# Varying an antibody against the toxin RelE2

The target is toxin RelE2 from Burkholderiaceae: MTVTVEWTATALLNLADILDYVREQSPQGADTLAVEIQAKTGRIAADPKLFRVGRVRGTREAVVTENYLLVYRIVGDVAQILNVLHTRRQWPAHKGRR

The starting antibody Fv: VH: QVQLVQSGAEVKKPGASVKVSCKASGYNFRLHNMHWVRQAPGQGLEWMGRIQPLMGGTKYAPRLQDRVTMTRDTSTSTVYMELSSLRSEDTAVYYCARGEDDDYTGYHSLAYWGQGTTVTVSS VL: DVVMTQSPLSLPVTLGQPASISCKSSQSLVNLGGVTSLNWFQQRPGQSPRRLIYKVSNRASGVPDRFSGSGSGTDFTLKISRVEAEDVGVYYCMQGLSISPTFGQGTRLEIK

Modelled complex:
């Protein structure tokens, strides 16, 4: 059973910000994080119900590293990534984006 | 301001492969899906697939998934579509088109289109 | 997959007269946010498609106000109030509900 992974616009923006921030600290660190996120999304695609039920109803959470996790939901044959969060960040947070 | 500029026309033999490029400018390349749509002579539009440039994830039309590969190079803001094992039926104009997608919803559109790349497969 | 069916497939029109193109979907195009994901594209001879209408009735930038879209659920219409010579081409509807968009067969508009 496989599903396609899709990213919401919010999740893409947050991921890009995280990778850019990490790259400023360590280009190798950013490359490593990108590989780890790709690996985790591959596991979500292969077995979308593998990871724990999330804090928000209808979502699941997959820990990527000690510091980051993916929030996603399953809609038909799609696993939709809703956000990339720091593991100690409040979720759900205020929903507006400027 | 958004521009999608595709590589030039190709003539190929059956069984060969073709790789078409689409260079994007005027927006944040990493944040928008890029789609490929083809049109055989005198025919309608056929969606081939899309790629998400930030992470490189792809989705392909089931009819083509065994033969199509989409890749990207974020440093040049360029997407590539490669179609292998070409047949005469693959003769078409190939378009890249930038997706326009809404947060959390299923709204999807193709707001900007490249100029098209003619691929001719002759036996 | 969502099947998009256009009618007519060929539409000869007298210059200056109205034109109407129908598009029907095999299922509702209303998404979870209440937005109806129906698009219209125009392809002039020898050119790339361009978007005319999105979300049923919103004209894309630079599209003349003689083009209008309407409809709901599964039934949609593109209207041109007065056909001009430059409107010759093929018109496509497209569902944007899923990550795999699908197109109608196209309607070829010609001047009589």
């Amino acid at each position: 059973m496989t599903v396609t992974v899709e990213w919401t616009a919010t999740a893409l923006l947050n991921l890009a910000d995280i990778l850019d921030y990490v790259r400023e600290q360590s280009p190798q660190g950013a490359d490593t994080l990108a590989v780890e996120i790709q690996a985790k999304t591959g596991r979500i695609a292969a077995d979308p119900k593998l990871f724990r039920v999330g804090r928000v109803r209808g979502t699941r959470e997959a820990v990527v590293t000690e510091n980051y996790l993916l929030v996603y939901r399953i809609v038909g044959d799609v696993a939709q990534i809703l956000n990339v969060l720091h593991t100690r960040r409040q979720w759900p947070a205020h929903k507006g984006r400027r | 301001q958004v521009q999608l500029v595709q590589s030039g026309a190709e003539v190929k033999k059956p069984g060969a492969s073709v790789k078409v490029s689409c260079k994007a400018s005027g927006y944040n390349f990493r944040l928008h899906n890029m789609h490929w749509v083809r049109q055989a002579p005198g025919q309608g539009l056929e969606w081939m697939g899309r790629i998400q440039p930030l992470m490189g994830g792809t989705k392909y039309a089931p009819r083509l998934q065994d033969r199509v590969t989409m890749t990207r190079d974020t440093s040049t803001s360029t997407v590539y579509m490669e179609l292998s094992s070409l047949r005469s039926e693959d003769t078409a104009v190939y378009y890249c088109a930038r997706g326009e997608d809404d947060d959390y919803t299923g709204y999807h559109s193709l707001a900007y289109w490249g100029q098209g790349t003619t691929v001719t497969v002759s036996s | 997959d969502v099947v998009m069916t256009q009618s007519p497939l060929s539409l000869p029109v007298t210059l200056g007269q109205p034109a109407s193109i129908s598009c029907k979907s095999s299922q509702s195009l209303v998404n979870l946010g209440g937005v109806t994901s129906l698009n219209w594209f125009q392809q002039r001879p020898g050119q790339s498609p361009r978007r005319l209408i999105y979300k049923v009735s919103n004209r894309a930038s630079g599209v003349p106000d003689r083009f209008s879209g309407s409809g709901s659920g599964t039934d949609f219409t593109l209207k041109i109030s007065r056909v001009e010579a430059e409107d010759v081409g093929v018109y496509y509807c497209m569902q944007g509900l899923s990550i795999s968009p699908t197109f109608g067969q196209g309607t070829r508009l010609e001047i009589k």

The site combines a helical surface, around target Leu12, Leu15 and Ala34, with strands carrying Thr4, Glu6 and Trp7. Numbering runs sequentially along each chain. Nothing here is measured: every structure and every effect on binding is a computed prediction.

## Trial 1: heavy-chain valine in place of Leu54 and phenylalanine in place of Tyr104

Q: Against the start, is predicted binding better, worse or tied?

A: Far worse. Leu54 lies against target Leu12, Leu15 and Ala16, and Tyr104 against target Leu82. Valine is shorter and phenylalanine lacks a hydroxyl, but the variant cannot be placed reliably, so the cause is unclear.

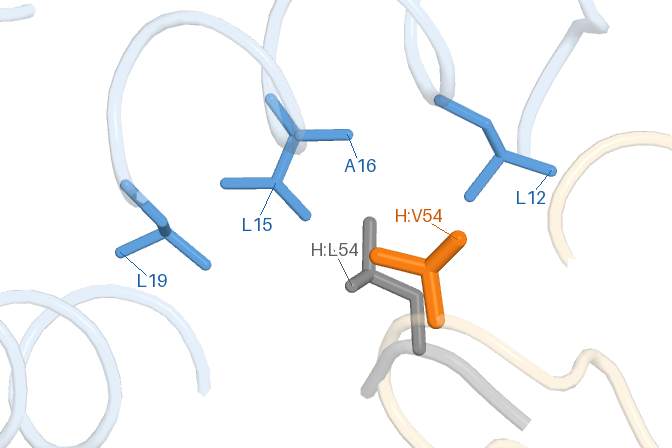
Valine (orange) in place of heavy-chain Leu54 (gray), with target Leu12, Leu15, Ala16 and Leu19 (blue). Here and below, any dashes link polar atoms that lie close in one sampled model; only those that persist from model to model count as bonds in the text.

## Trial 2: lysine in place of heavy-chain Arg30, tryptophan in place of light-chain Ile99

Q: These mutations would impair recognition. True?

A: True, as modelled. Arg30 forms a salt bridge with target Asp20, and Ile99 rests on target Glu6. Lysine keeps the charge and tryptophan adds bulk, but their contacts are uncertain.

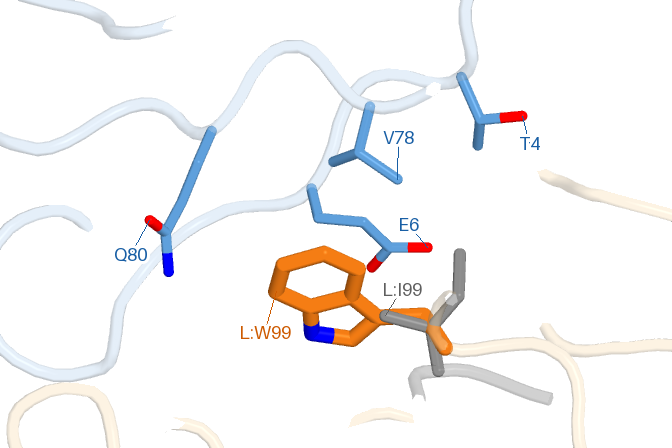
Tryptophan in place of light-chain Ile99, with target Thr4, Glu6, Val78 and Gln80.

## Trial 3: heavy-chain asparagine in place of both Leu31 and Leu54, threonine in place of Tyr104

Q: Is this a worse binder than the start?

A: Yes, far worse by prediction. The leucines cover the target helix around Leu12, while Tyr104 meets target Leu82. No dependable structure emerges, though polar asparagines plausibly suit that greasy helix poorly.

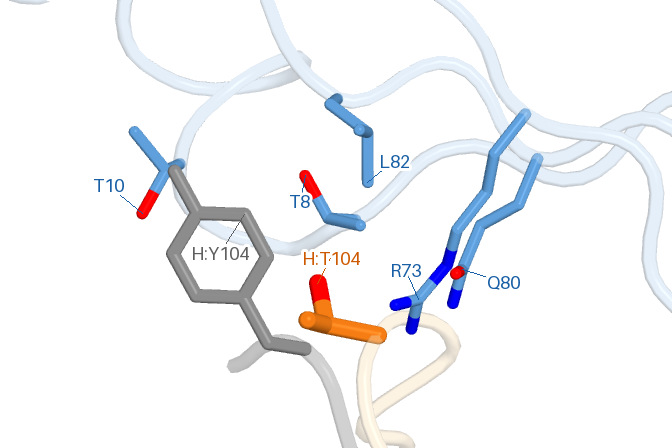
Threonine in place of heavy-chain Tyr104, overlaid on the earlier pose, with target Arg73, Gln80 and Leu82.

## Trial 4: heavy-chain glycine in place of Met55 and aspartate in place of Tyr104

Q: Frankly, is this bad news for binding?

A: Yes, predicted binding suffers badly. Met55 nestles among target Trp7, Leu15, Ala34, Ile37 and Gln38. Glycine removes that side chain, and aspartate puts charge where a ring meets target Leu82. Either could hurt; the new arrangement is unresolved.

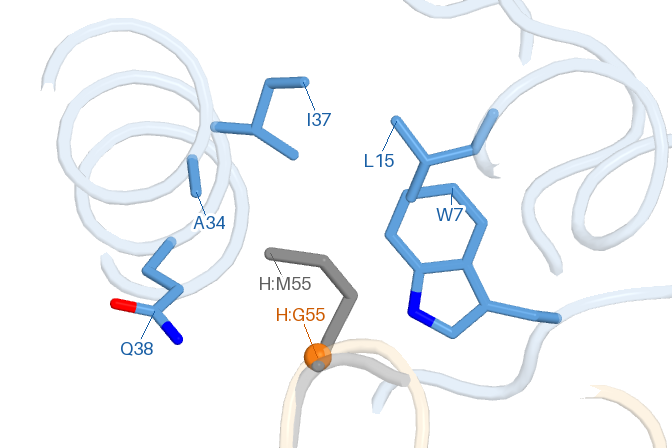
Glycine in place of heavy-chain Met55, with target Trp7, Leu15, Ala34 and Ile37.

## Trial 5: heavy-chain leucine in place of both Arg50 and Thr58

Q: Which tag fits: better, worse or tie?

A: Worse, by a wide computed margin. Arg50 grazes target Thr4, Val5 and Glu6; Thr58 makes no lasting contact. Losing positive charge near Glu6 may matter, but there is no trustworthy pose to check.

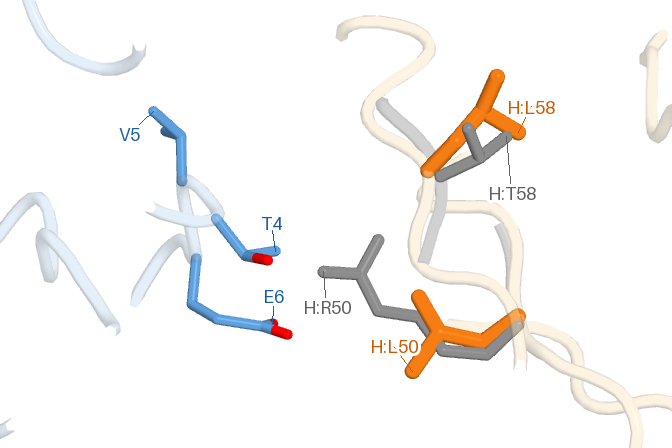
Leucines in place of heavy-chain Arg50 and Thr58, overlaid on the earlier pose, with target Thr4, Val5 and Glu6.

## Trial 6: glycine in place of heavy-chain Tyr104, asparagine in place of light-chain Val35

Q: This pair would impair recognition. True?

A: Not true; predicted recognition improves, and both mutations carry forward. Position 104 trades packing against target Leu82 for backbone hydrogen bonds to target Arg73 and Gln80, perhaps thanks to glycine's flexibility. Position 35 has no steady contact before or after, though it could contribute indirectly.

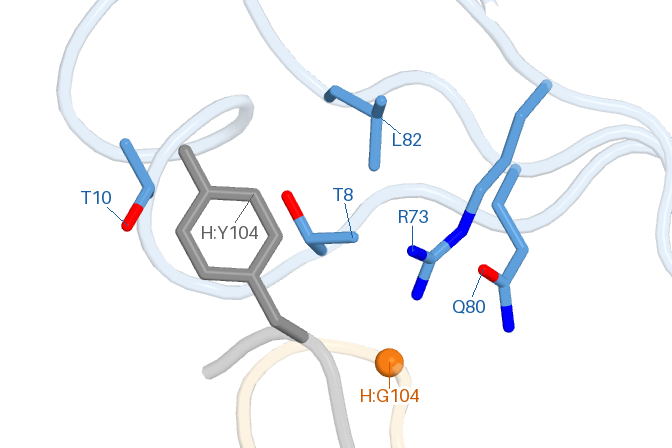
Glycine in place of heavy-chain Tyr104, with target Arg73, Gln80 and Leu82.

## Trial 7: heavy-chain phenylalanine in place of Leu31 and leucine in place of Met55

Q: Does this bind worse than the best design so far?

A: Yes, it is predicted to bind far worse. Position 31 exchanges target Leu12 for Ala16, and position 55 loses target Ile37 and Gln38. The binder shifts and heavy-chain Asp103 loses a hydrogen bond to target Thr10, suggesting that shape matters alongside hydrophobicity.

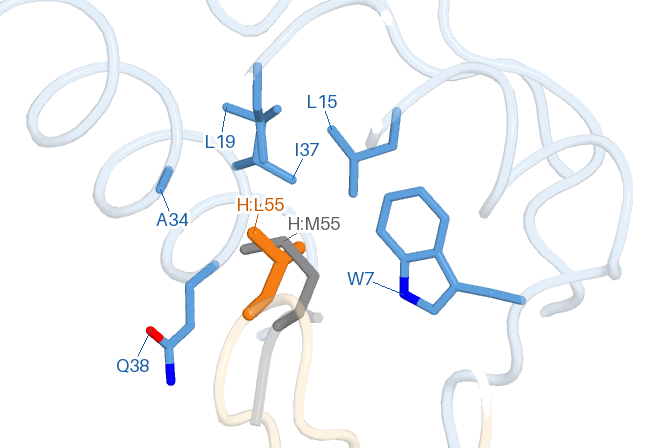
Leucine in place of heavy-chain Met55, with target Trp7, Leu15, Ile37 and Gln38.

## Trial 8: leucine in place of heavy-chain Asp101, serine in place of light-chain Leu32

Q: Bad news for binding?

A: No, good news: predicted binding rises, and both mutations stay. Unlike the aspartate, Leu101 settles on target Ala9, a nonpolar match. Ser32 gives up target Val75 and only brushes Arg73. Heavy-chain Asp102 gains hydrogen bonds to target Ala9 and Gln80 as neighbouring Asp103 loses its own to Ala9 and Thr10, so loop rearrangement may contribute.

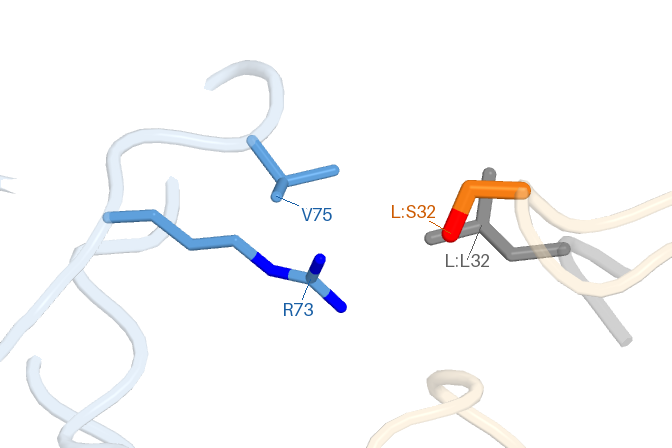
Serine in place of light-chain Leu32, with target Arg73 and Val75.

## Trial 9: heavy-chain isoleucine in place of Leu54 and asparagine in place of Asp102

Q: Better, worse or tie?

A: Far worse, as computed. Ile54 loses target Leu12. Asn102 hydrogen-bonds to target Glu6 instead of Ala9 and Gln80. Both mutations look conservative, yet moving a branch or removing a charge may unsettle these loops.

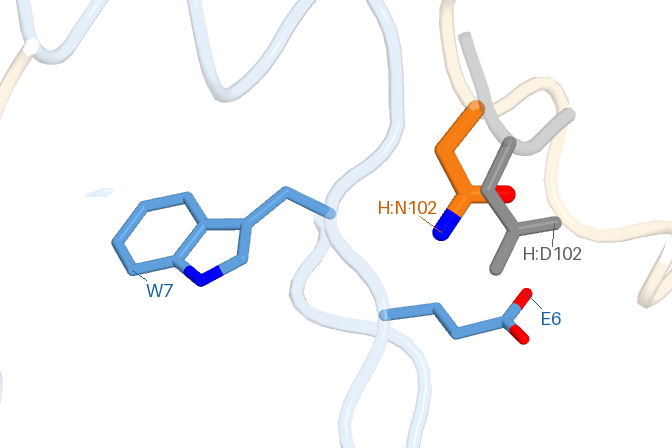
Asparagine in place of heavy-chain Asp102, the old binder overlaid on the new pose, with target Glu6 and Trp7.

## Trial 10: heavy-chain lysine in place of Asn33 and histidine in place of Asp102

Q: Recognition would be impaired. True?

A: True, and severely, the prediction says. Lys33 turns a faint contact with target Glu6 into a salt bridge. His102 keeps the backbone bond to target Ala9 but loses Gln80, and heavy-chain Leu101 leaves Ala9. The new charge pair apparently cannot offset the disruption.

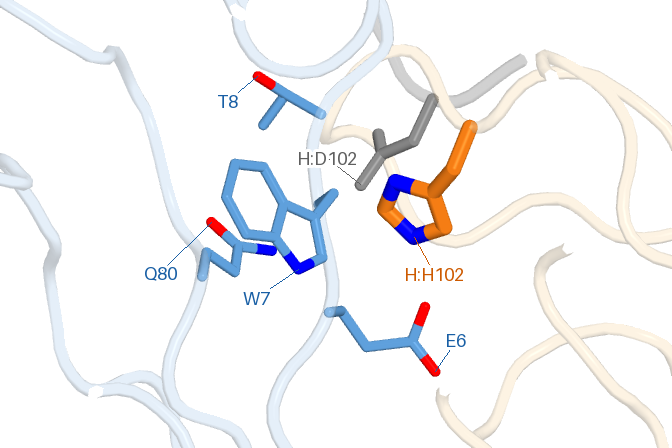
Histidine in place of heavy-chain Asp102, with target Glu6, Trp7, Thr8 and Gln80.

## Trial 11: heavy-chain leucine in place of Asp102, tyrosine in place of Gly104, lysine in place of Gly106

Q: Is this a worse binder than the best design so far?

A: Yes, modelled binding is far worse. Leu102 leans on target Trp7, dropping the bonds to Ala9 and Gln80. Tyr104 loses target Arg73, while position 106 still just skims target Gln80. Heavy-chain Gln52 and Lys59 also lose contacts. The loop may accommodate this much bulk poorly.

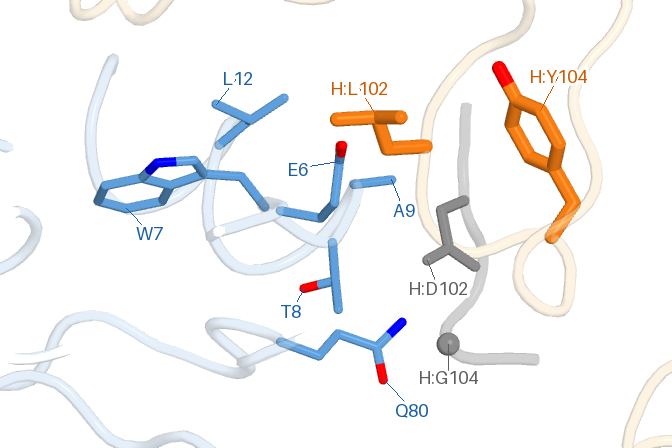
Leucine and tyrosine in place of heavy-chain Asp102 and Gly104, with target Trp7, Ala9 and Gln80.

## Trial 12: heavy-chain isoleucine in place of Arg50 and tyrosine in place of Gln52, light-chain valine in place of Ile99

Q: Honestly, is this bad news?

A: Yes, expected binding falls sharply. Ile50 cannot keep arginine's salt bridge to target Glu6 or hydrogen bond to Val5. Tyr52 leaves target Leu12, and the smaller Val99 loses target Thr4 and Val78. A looser hold on the strands is a plausible cause.

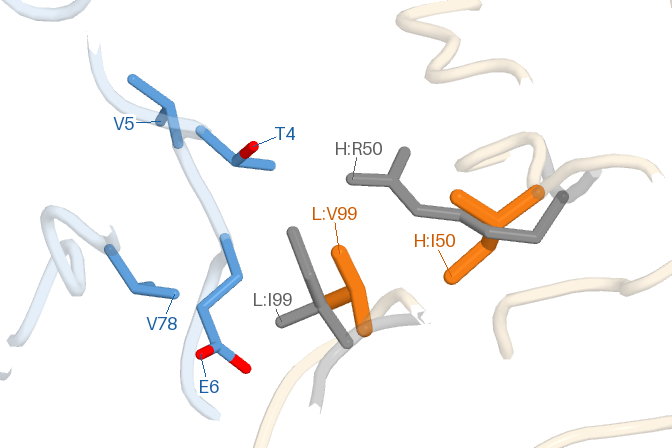
Valine in place of light-chain Ile99 and isoleucine in place of heavy-chain Arg50, with target Thr4, Val5, Glu6 and Val78.

## Trial 13: heavy-chain lysine in place of Arg50, methionine in place of Leu54, leucine in place of Lys59

Q: Tag this variant: better, worse or tie?

A: Better in predicted binding, so all three carry forward. Lys50 keeps the salt bridge to target Glu6, though not the Val5 bond. Flexible Met54 adds target Leu19 to Leu12, Leu15 and Ala16. Leu59 largely releases target Thr4, and heavy-chain Asp102 loses target Gln80. Broader nonpolar packing may help, but no mutation is tested alone.

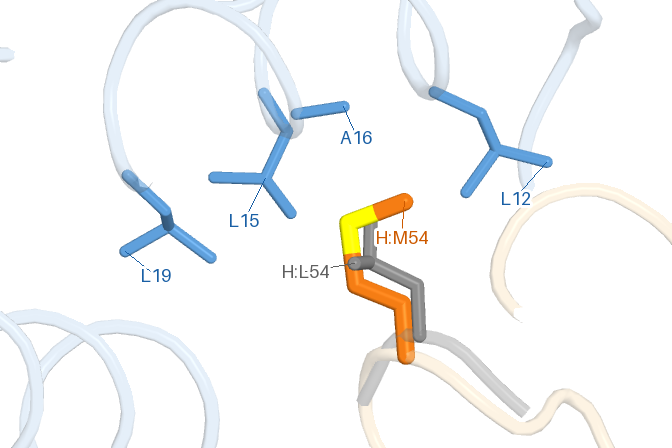
Methionine in place of heavy-chain Leu54, with target Leu12, Leu15, Ala16 and Leu19.

## Trial 14: heavy-chain tyrosine in place of both Met55 and Asp103, arginine in place of Asp102

Q: These mutations would impair recognition. True?

A: True; predicted recognition drops steeply. Met55 fills the pocket by target Trp7, Asp102 bonds to target Ala9, and Asp103 grazes target Thr8. Larger replacements could crowd the interface, but their placement is too uncertain to tell.

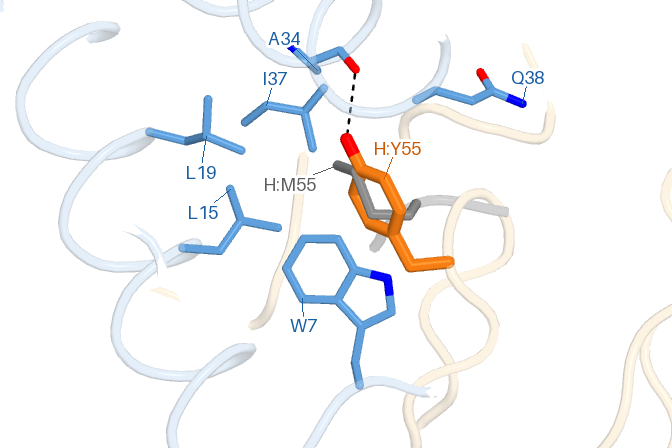
Tyrosine in place of heavy-chain Met55, with target Trp7, Leu15, Ala34 and Ile37.

## Trial 15: threonine in place of heavy-chain Met55, tyrosine in place of light-chain Ile99

Q: Does this bind worse than the best design so far?

A: No, predicted binding is about the same, and neither mutation is kept. Short Thr55 retains only target Trp7, and heavy-chain Met54 loses target Leu19. Tyr99 gives up target Thr4 but hydrogen-bonds to Gln80. Gains and losses may cancel.

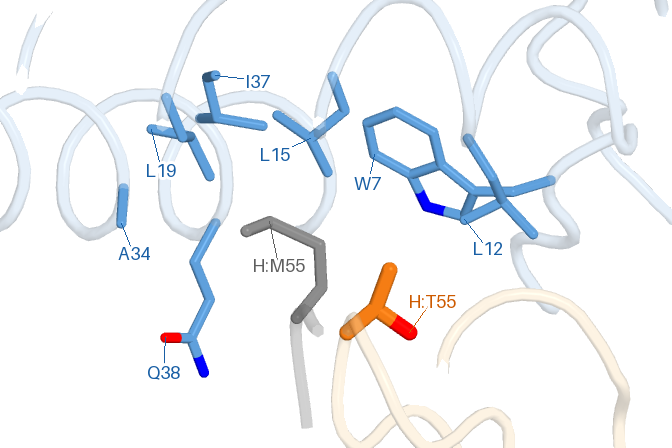
Threonine in place of heavy-chain Met55, with target Trp7, Leu15, Leu19 and Ala34.

## Trial 16: heavy-chain leucine in place of Met54 and isoleucine in place of Met55

Q: Is this pair bad news for binding?

A: Yes, modelled binding suffers. Leu54 reaches the same target residues as methionine, including Leu19. Branched Ile55 keeps target Trp7 and Gln38 but loses Leu15, Ala34 and Ile37, a likely cost with no new contact to offset it.

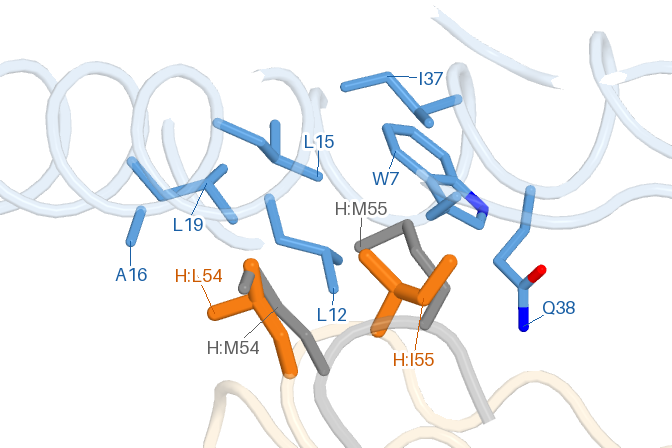
Leucine and isoleucine in place of heavy-chain Met54 and Met55, with target Trp7, Leu15, Leu19 and Ile37.

## The best design overall

The trial 13 variant leads the series and is predicted to bind far better than the start. It carries heavy-chain Lys50, Met54, Leu59, Leu101 and Gly104, plus light-chain Ser32 and Asn35.

Its sequence: VH: QVQLVQSGAEVKKPGASVKVSCKASGYNFRLHNMHWVRQAPGQGLEWMGKIQPMMGGTLYAPRLQDRVTMTRDTSTSTVYMELSSLRSEDTAVYYCARGELDDGTGYHSLAYWGQGTTVTVSS VL: DVVMTQSPLSLPVTLGQPASISCKSSQSLVNSGGNTSLNWFQQRPGQSPRRLIYKVSNRASGVPDRFSGSGSGTDFTLKISRVEAEDVGVYYCMQGLSISPTFGQGTRLEIK

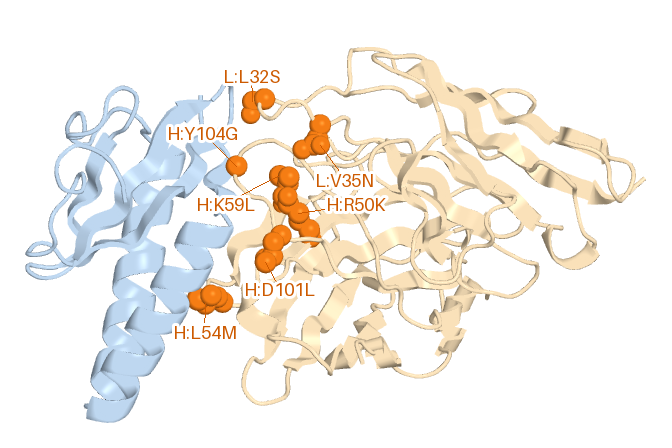
The final complex, target pale blue and binder pale orange, with side chains that differ from the start as orange spheres.

## What RelE2 wants from a binder

Every trial combines mutations, so these preferences are inferences.

On the target's helices, the predictions favor nonpolar heavy-chain side chains: Leu31 against target Leu12 and Leu13, methionine or leucine at 54, and Met55 among target Trp7, Leu15, Ala34 and Ile37. Heavy-chain Gln52 also covers target Leu12, while heavy-chain Arg30 pairs with target Asp20.

Along the strands, they favor positive charge at heavy-chain 50, facing target Glu6, and light-chain Ile99 against target Thr4, Glu6 and Val78, with tyrosine a possible alternative. Heavy-chain Leu101 and Asp102 hold target Ala9, and heavy-chain Gly104 offers its backbone to target Arg73 and Gln80.

The predictions disfavor heavy-chain variants that remove the charge at 50, put valine, isoleucine or asparagine at 54, or replace Asp102. Variants replacing heavy-chain Met55 also fall behind, except when threonine there is paired with light-chain Tyr99.